Client: My target is a Nocardia protein containing a translation elongation factor EFTu-like domain.

Target sequence: MTEVNFTVTDVFDIQTRDGLLVAGQLVSGEITAGDVLRNATTGKPVTVLGVEFHSSREPGRFTLIIDRRDHAHIQVGQHLEGPR

Starting minibinder, 94 residues: SDKELEELKKEAEELIKKDAAKNIKSVGQVLVDIAKDFPGEKGIKIFRELLRKMLKNLPSEDDVLYLLMHLKVALPEELREKFGVDEVFKEAEQ

A model of the two together, with the target as the first chain:
């Protein structure tokens, strides 16, 4: 399985949603709910609660729903990685 | 074609009228289709008209932020600039 690489382009904290919304670009691999990725810069774990798609016209552009406890480990421009 | 653009406009207007907050993703997708398929002056006008109508009908700031997120993820920066997305959101803050 191709190793996951996802570049963070935006972070949205919307109070009425169940998690941190981390938008980005999938560079390689696949991401599904339940995956535990790591921040490539810090090594810290990031738990994916869900995946939210916006348009089939921009493949690889989607939003991860991230456990809010991982909030401090995510900044725009960082990469999330790991084996599936 | 102008007919296809008018059909997209009617689709979005119906979704906004029915329940703007429940239809954020659907209206957002129509906006994306307009921006990508109708990048001319008429498409820009209709896109901005629909976005203003949507923002007027969304009941909460969280819904507005969610729509903004959808458009930022679904539209390349070049198209967002061409269609004046940030300008419309900024005027709605008033």
């Amino acid at each position: 399985m191709t190793e996951v690489n996802f570049t963070v382009t935006d972070v949205f904290d919307i109070q009425t949603r169940d998690g941190l919304l981390v938008a980005g670009q999938l560079v390689s691999g696949e991401i599904t709910a339940g995956d535990v990725l790591r921040n490539a810069t810090t090594g810290k774990p990031v738990t994916v609660l869900g995946v939210e798609f916006h348009s089939s016209r921009e493949p690889g552009r989607f939003t991860l729903i991230i456990d809010r406890r991982d909030h401090a480990h995510i900044q725009v421009g960082q990469h999330l990685e790991g084996p599936r | 074609s102008d007919k296809e653009l008018e059909e997209l406009k009617k689709e979005a207007e119906e979704l906004i009228k029915k329940d703007a907050a429940k239809n954020i993703k659907s209206v957002g997708q129509v906006l994306v289709d307009i921006a990508k398929d109708f990048p001319g002056e008429k498409g820009i006008k209709i896109f901005r008209e629909l976005l203003r109508k949507m923002l007027k009908n969304l009941p909460s700031e969280d819904d507005v932020l969610y729509l903004l997120m959808h458009l930022k993820v679904a539209l390349p920066e070049e198209l967002r600039e061409k269609f004046g997305v940030d300008e419309v959101f900024k005027e709605a803050e008033q």

How does the design sit?

Consultant: The structures and outcomes here are all computed predictions, plausible but unmeasured. The binder's fourth helix lays Leu65, Tyr66, Met69 and Val73 across the target's strands and adjoining loops, with Asp62 at one end and Lys72, paired with target Asp10, near the other. From the second helix, binder Asp33 and Asp37 form salt bridges with target Arg57. Each trial is compared with the baseline, the best design so far.

Client: Binder Val73 rests against target His54, Arg61 and Phe62, with a backbone hydrogen bond to Arg61. How does Val73→Trp compare with the baseline?

Consultant: Its predicted affinity falls far short, and no reliable binding arrangement emerges. The indole is probably too bulky for this site.

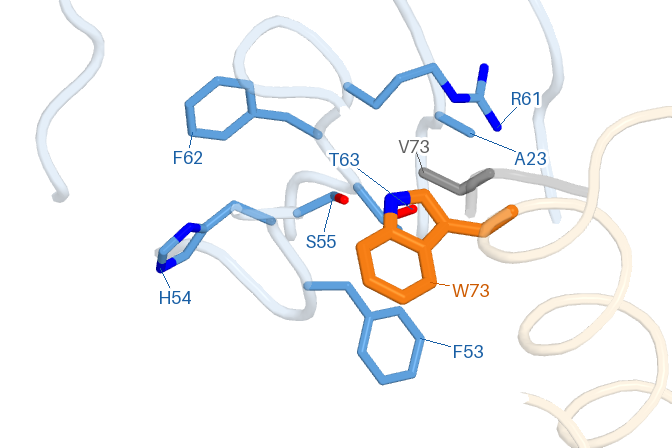
Val73→Trp, with the old side chain gray, the new one orange, and target residues including His54, Arg61 and Phe62 blue. Dashes in these pictures mark polar contacts in a single prediction; the text follows the consensus of the predictions, so the two can differ.

Client: Binder Asp62 touches target Ile14 and hydrogen-bonds to Thr16's side chain and backbone. Which binds more strongly, Asp62→Asn or the baseline?

Consultant: The baseline, by a wide predicted margin; the variant cannot be placed with confidence. Asparagine keeps the size but loses the charge and swaps an acceptor for a donor, suggesting that this loop needs the carboxylate.

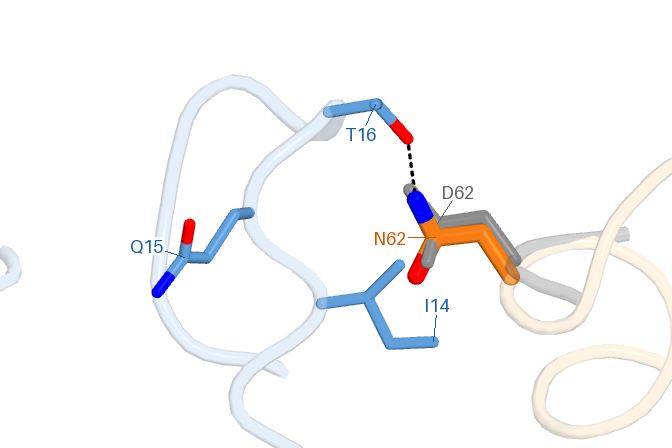
Asp62→Asn beside target Ile14, Gln15 and Thr16.

Client: Binder Met69 contacts target Phe12, Leu21, His54 and Thr63. Is Met69→Lys, with Asp62→His at the target's Thr16 loop, predicted to bind better?

Consultant: No, far worse, with no dependable placement. Burying a charge and losing the carboxylate could each contribute.

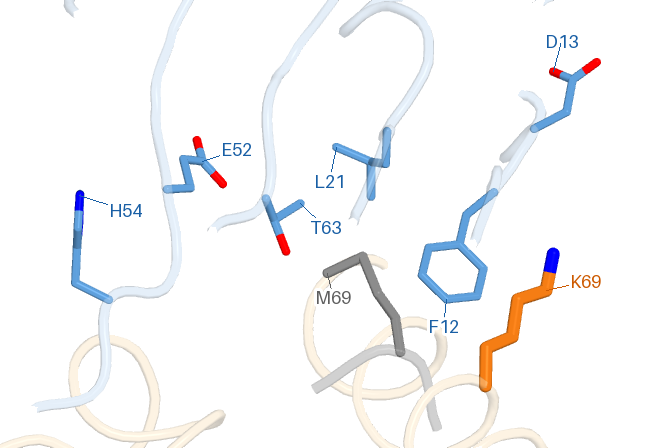
Met69→Lys near target Phe12, Leu21, His54 and Thr63.

Client: Binder Lys25 hydrogen-bonds to target Phe53's backbone. Is Lys25→Glu, with Met69→Gly over target Phe12, deleterious?

Consultant: Yes, severely so in the prediction, which leaves the docking uncertain. Glycine removes packing and may loosen the helix, while glutamate cannot donate lysine's hydrogen bond.

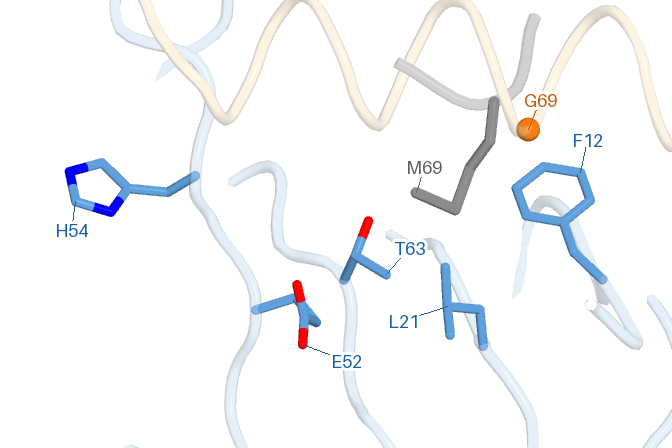
Met69→Gly near target Phe12, Leu21 and Thr63.

Client: Binder Lys36 lies along target Arg57 and Glu58, bonding to the former's backbone and pairing with the latter's charge. How does Lys36→Tyr compare?

Consultant: It is predicted to outperform the baseline and replaces it. Tyrosine lies against the same residues and hydrogen-bonds to Glu58; its ring may offer a firmer surface than flexible lysine. Binder His70, Val73 and Ala74 also gain contact with target Phe53, while some contacts with target Leu21 and His54 disappear.

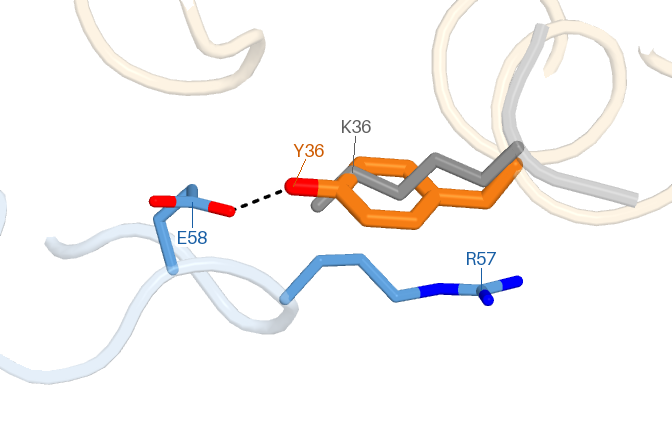
Lys36→Tyr beside target Arg57 and Glu58.

Client: Binder Lys25 now pairs with target Glu52, Asp37 pairs with target Arg57, and Ala74 touches target Phe53. How do Lys25→Met, Asp37→Glu and Ala74→Lys together rank?

Consultant: The baseline is predicted to be much stronger, and the variant finds no convincing fit. Lysine may crowd Phe53, but the lost or altered salt bridges could also matter.

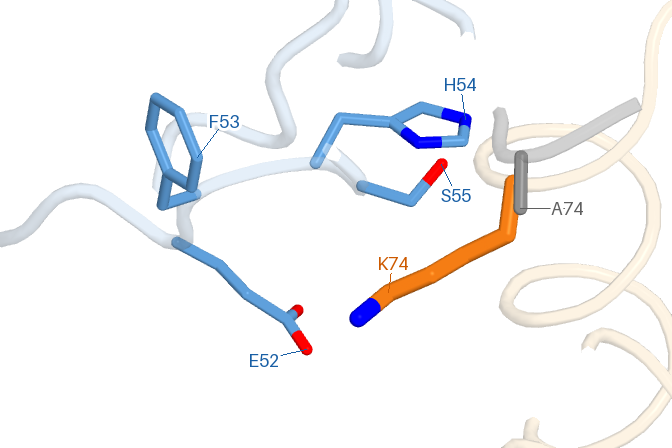
Ala74→Lys near target Glu52, Phe53 and His54.

Client: Binder Asp33 pairs with target Arg57, and Tyr36 covers target Arg57 and Glu58. Is Asp33→Gln with Tyr36→Gln predicted to be better?

Consultant: No, far worse, without a trustworthy arrangement. Removing both charge and ring probably weakens the hold on that loop.

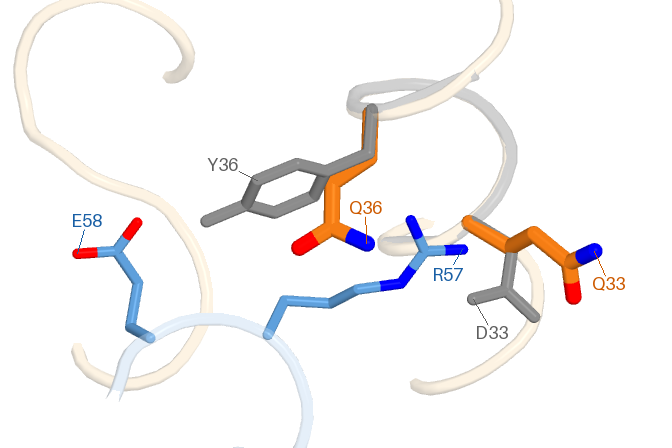
Tyr36→Gln and Asp33→Gln, laid onto the earlier design's pose, beside target Arg57 and Glu58.

Client: Binder Met69 now touches target Phe12 and Thr63. Is Met69→Tyr deleterious?

Consultant: Yes, predicted binding weakens. Tyrosine reaches target Leu21 and hydrogen-bonds to Glu52, His54 and Thr63, but binder Tyr36 loses its bond to target Glu58, and binder His70 leaves target Phe53. Accommodating the ring may cost more elsewhere than it gains locally.

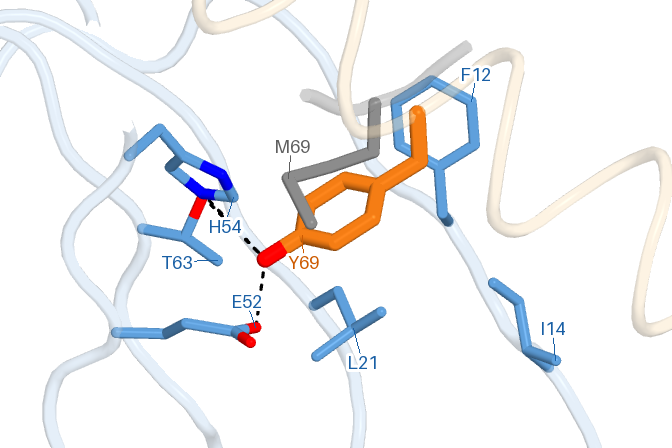
Met69→Tyr among target Phe12, Glu52, His54 and Thr63.

Client: How does Asp37→Trp, which replaces a salt-bridge partner of target Arg57, compare with the baseline?

Consultant: It falls far short in predicted affinity. Tryptophan only grazes Arg57, and binder His70 and Val73 lose target Phe53. An aromatic face apparently cannot stand in for the negative charge here.

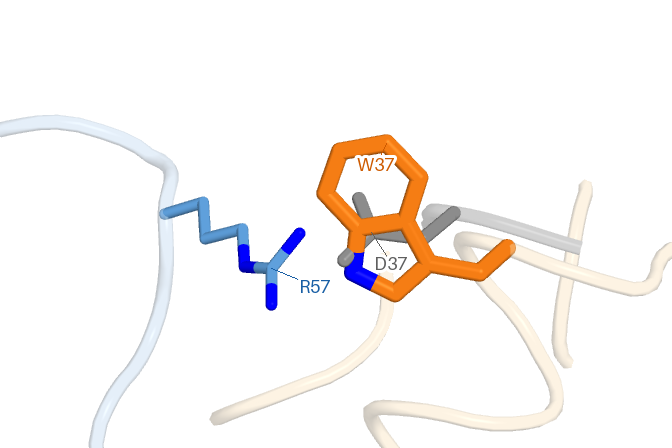
Asp37→Trp beside target Arg57.

Client: Rank Met69→Trp, at the position touching target Phe12 and Thr63, against the baseline.

Consultant: The baseline is expected to bind more strongly. Tryptophan spreads to target Asp10, Val11, Leu21, Val22 and Ala23 and hydrogen-bonds to Thr63. However, the binder shifts, losing contacts with target Phe53 and the bond to Glu58. The bulk seems to displace the surrounding interface.

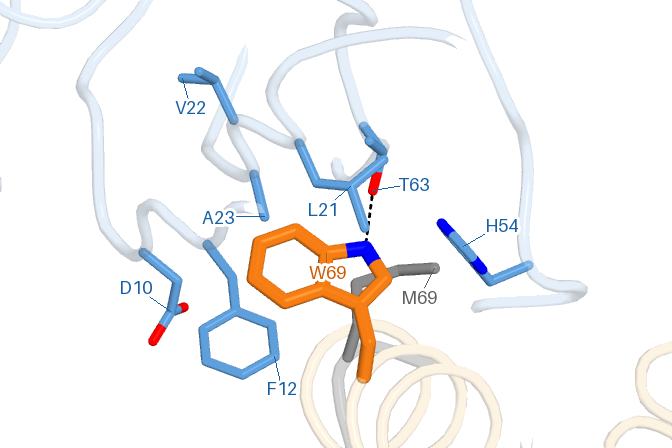
Met69→Trp among target Phe12, Leu21, Ala23 and Thr63.

Client: Binder His70 rests on target Phe53, and Met69 on target Phe12 and Thr63. Is Met69→Val with His70→Ser predicted to be better?

Consultant: No, worse. Valine keeps only Phe12, serine hydrogen-bonds to target His54, and binder Val73 and Ala74 lose Phe53. The shorter side chains may fill this surface less well.

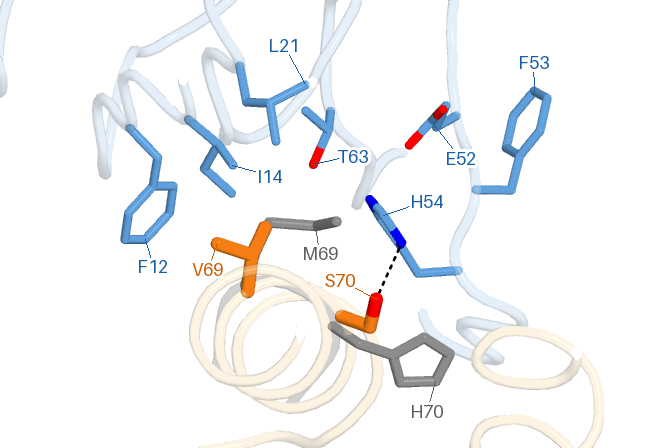
Met69→Val and His70→Ser near target Phe12, Phe53 and His54.

Client: Binder Leu68 touches target Phe12, and Asp37 pairs with target Arg57. Is Asp37→Leu with Leu68→Val deleterious?

Consultant: Yes, modelled binding is weaker. Valine still reaches Phe12, but leucine at 37 makes no lasting contact. The missing salt bridge is the likelier cause, though the pair does not isolate it.

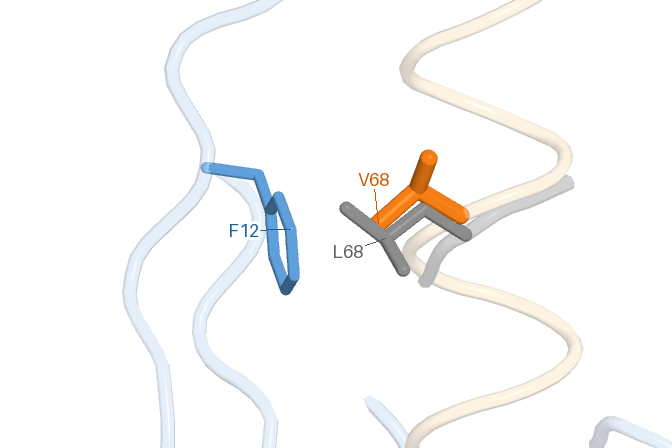
Leu68→Val beside target Phe12.

Client: Binder Val64 has no stable target contact, Met69 meets target Phe12 and Thr63, and Ala74 meets target Phe53. How do Val64→Ile, Met69→Tyr and Ala74→Gly together compare?

Consultant: They are predicted to fall far short. Isoleucine stays uninvolved, glycine gives up Phe53, and the new tyrosine bonds to target Glu52, His54 and Thr63, while binder Tyr66 loses Glu52. Competition between the tyrosines and a more flexible helix may both contribute.

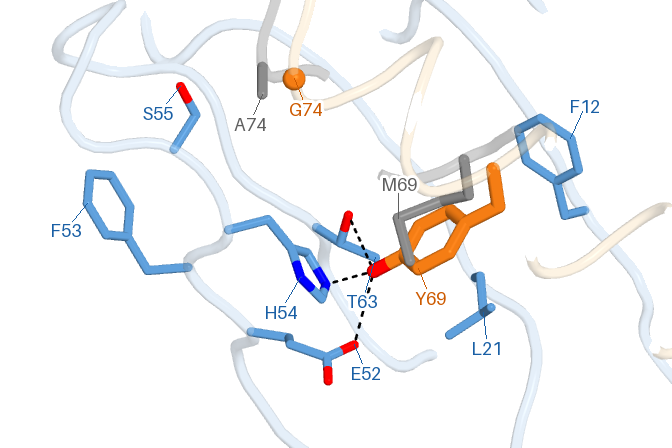
Met69→Tyr and Ala74→Gly near target Phe12, Glu52 and Phe53.

Client: Binder Tyr66 lies against target Ile14, Arg17 and Leu21 and hydrogen-bonds to Glu52. Rank Tyr66→Arg, with Asp62→Leu at target Thr16, against the baseline.

Consultant: The baseline is far stronger in the prediction, and the variant's position is unresolved. Leucine's side chain cannot hydrogen-bond to Thr16, and arginine may be repelled by Arg17.

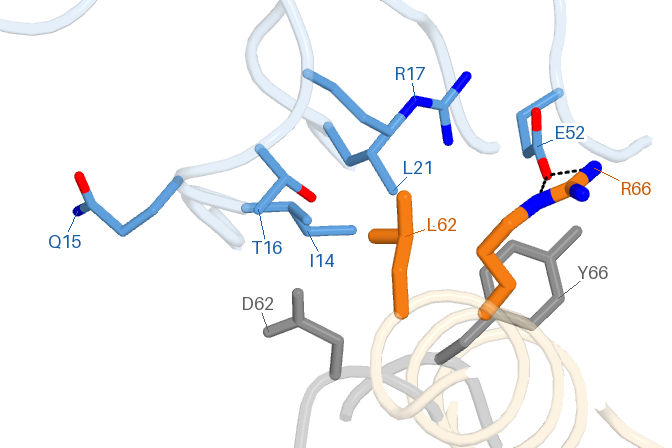
Tyr66→Arg and Asp62→Leu near target Ile14, Thr16, Arg17 and Glu52.

Client: Binder Leu65 touches target Ile14, and His70 touches target Phe53. Is Leu65→Ser with His70→Asn predicted to be better?

Consultant: No, much worse. Serine still meets Ile14, and asparagine bonds to target His54, but binder positions 70, 73 and 74 all leave Phe53. Poorer coverage of hydrophobic surface is a plausible reason.

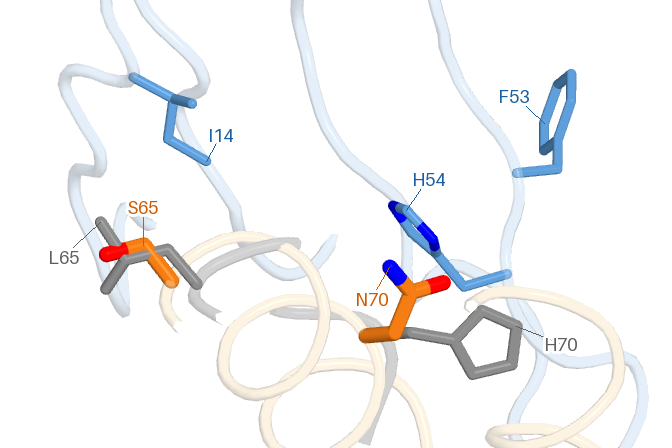
Leu65→Ser and His70→Asn near target Ile14, Phe53 and His54.

Client: Binder Asp33 pairs with target Arg57, Met69 touches target Phe12 and Thr63, and Pro76, in a loop, touches target Glu58. Are Asp33→Glu, Met69→Tyr and Pro76→Ser together deleterious?

Consultant: Yes, they lower predicted affinity. Glutamate only brushes Arg57, as serine does Glu58. Tyrosine again bonds to target Glu52, His54 and Thr63 as contacts with target Phe53 are lost. Since Met69→Tyr is unfavorable alone, it may explain part of this.

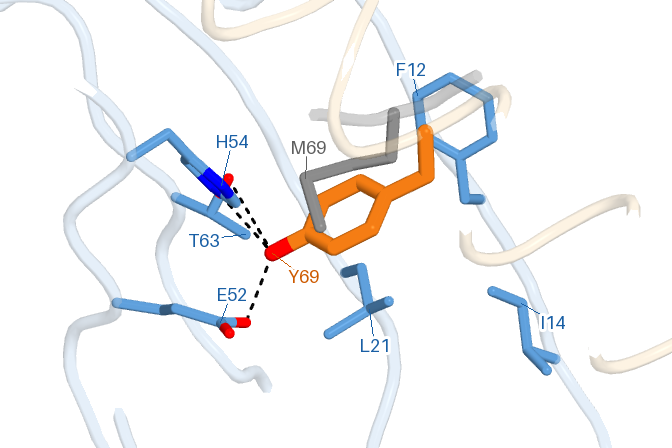
Met69→Tyr near target Leu21, Glu52, His54 and Thr63.

Client: How does Leu68→Arg with Pro76→Ser compare, given that the old residues touch target Phe12 and Glu58 respectively?

Consultant: It outperforms the baseline in predicted affinity, and both substitutions carry forward. Arginine has no persistent target contact, serine only skims Glu58, and binder Lys25 gains a bond to target Glu52's backbone, while binder Val73 loses target Phe62. These contacts do not clearly explain the gain.

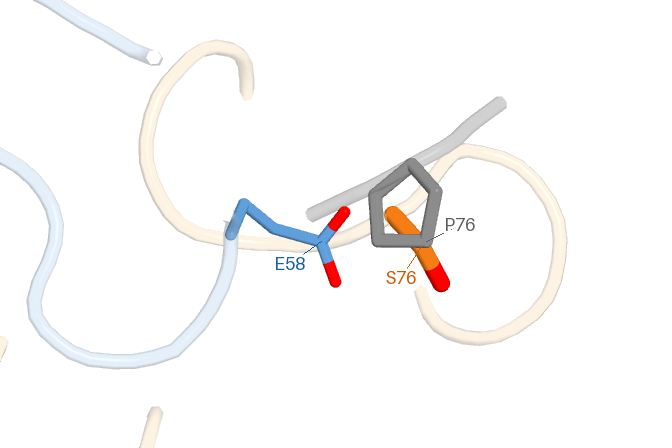
Pro76→Ser beside target Glu58.

Client: In the binder's second helix, Gly28 has no regular partner and Gln29 grazes target Ser56; in the fourth, His70 rests on target Phe53. Rank Gly28→Ala, Gln29→Asn and His70→Arg together against the baseline.

Consultant: The variant is predicted to be stronger and becomes the baseline. Ala28 and Asn29 hold no lasting contacts, while Arg70 keeps Phe53. Binder Leu65 gains target Phe12 and Val73 regains target Phe62, though binder Lys25 releases target Glu52. Alanine may steady the helix and arginine may suit the aromatic ring, but neither is tested alone.

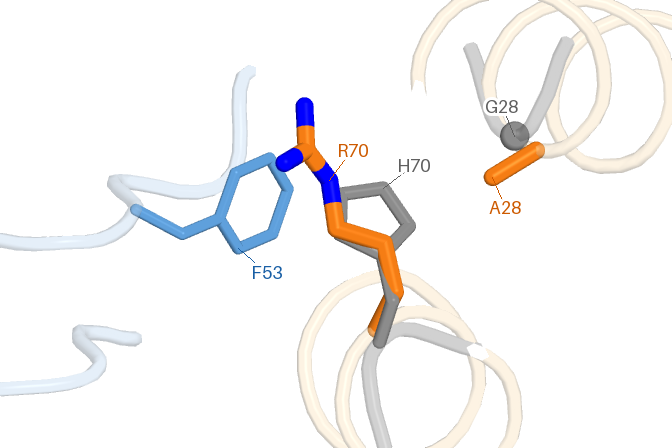
His70→Arg and Gly28→Ala with target Phe53.

Client: Binder Ser26, also in the second helix, has no consistent target contact. Is Ser26→Ala predicted to be better?

Consultant: No, comparable, so the baseline stays. Alanine does not engage the target either, which probably explains the indifference.

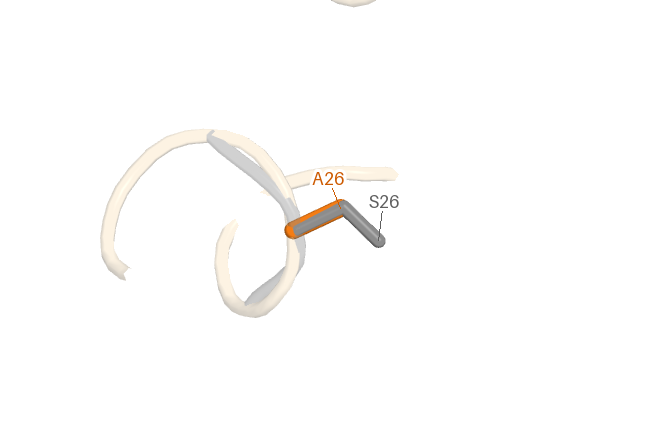
Ser26→Ala, with no target residue close enough to draw.

Client: Which design is best overall?

Consultant: The one carrying Gly28→Ala, Gln29→Asn, Lys36→Tyr, Leu68→Arg, His70→Arg and Pro76→Ser. It is predicted to bind far better than the start, with a confidently modelled interface.

Final sequence: SDKELEELKKEAEELIKKDAAKNIKSVANVLVDIAYDFPGEKGIKIFRELLRKMLKNLPSEDDVLYLRMRLKVALSEELREKFGVDEVFKEAEQ

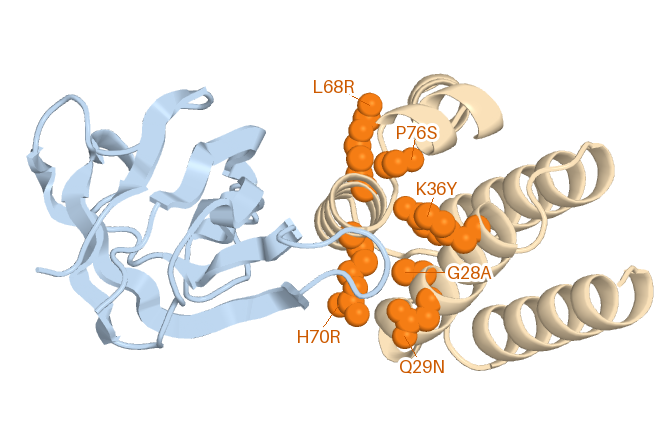
The final complex, with the target pale blue, the binder pale orange, and side chains that differ from the start as orange spheres.

Client: What does this target want from a binder?

Consultant: The predictions favor a largely hydrophobic helix face held by polar anchors. Those anchors are binder Asp62 at target Thr16, where even asparagine fares badly, binder Asp33 and Asp37 at target Arg57, and binder Lys72 at target Asp10. Beside target Arg57 and Glu58, binder position 36 does better with tyrosine than lysine.

On the helix face, they favor binder Leu65 and Tyr66 over target Ile14, with the tyrosine bonding to target Glu52, and flexible Met69 against target Phe12 and Thr63. Binder Arg70 and the compact Val73 and Ala74 cover target Phe53.

They argue against removing the carboxylates at binder positions 37 and 62, or placing large rings at 69 and 73. Extra contacts alone are a poor guide: variants that gain target His54 while giving up Phe53 are repeatedly predicted to bind more weakly.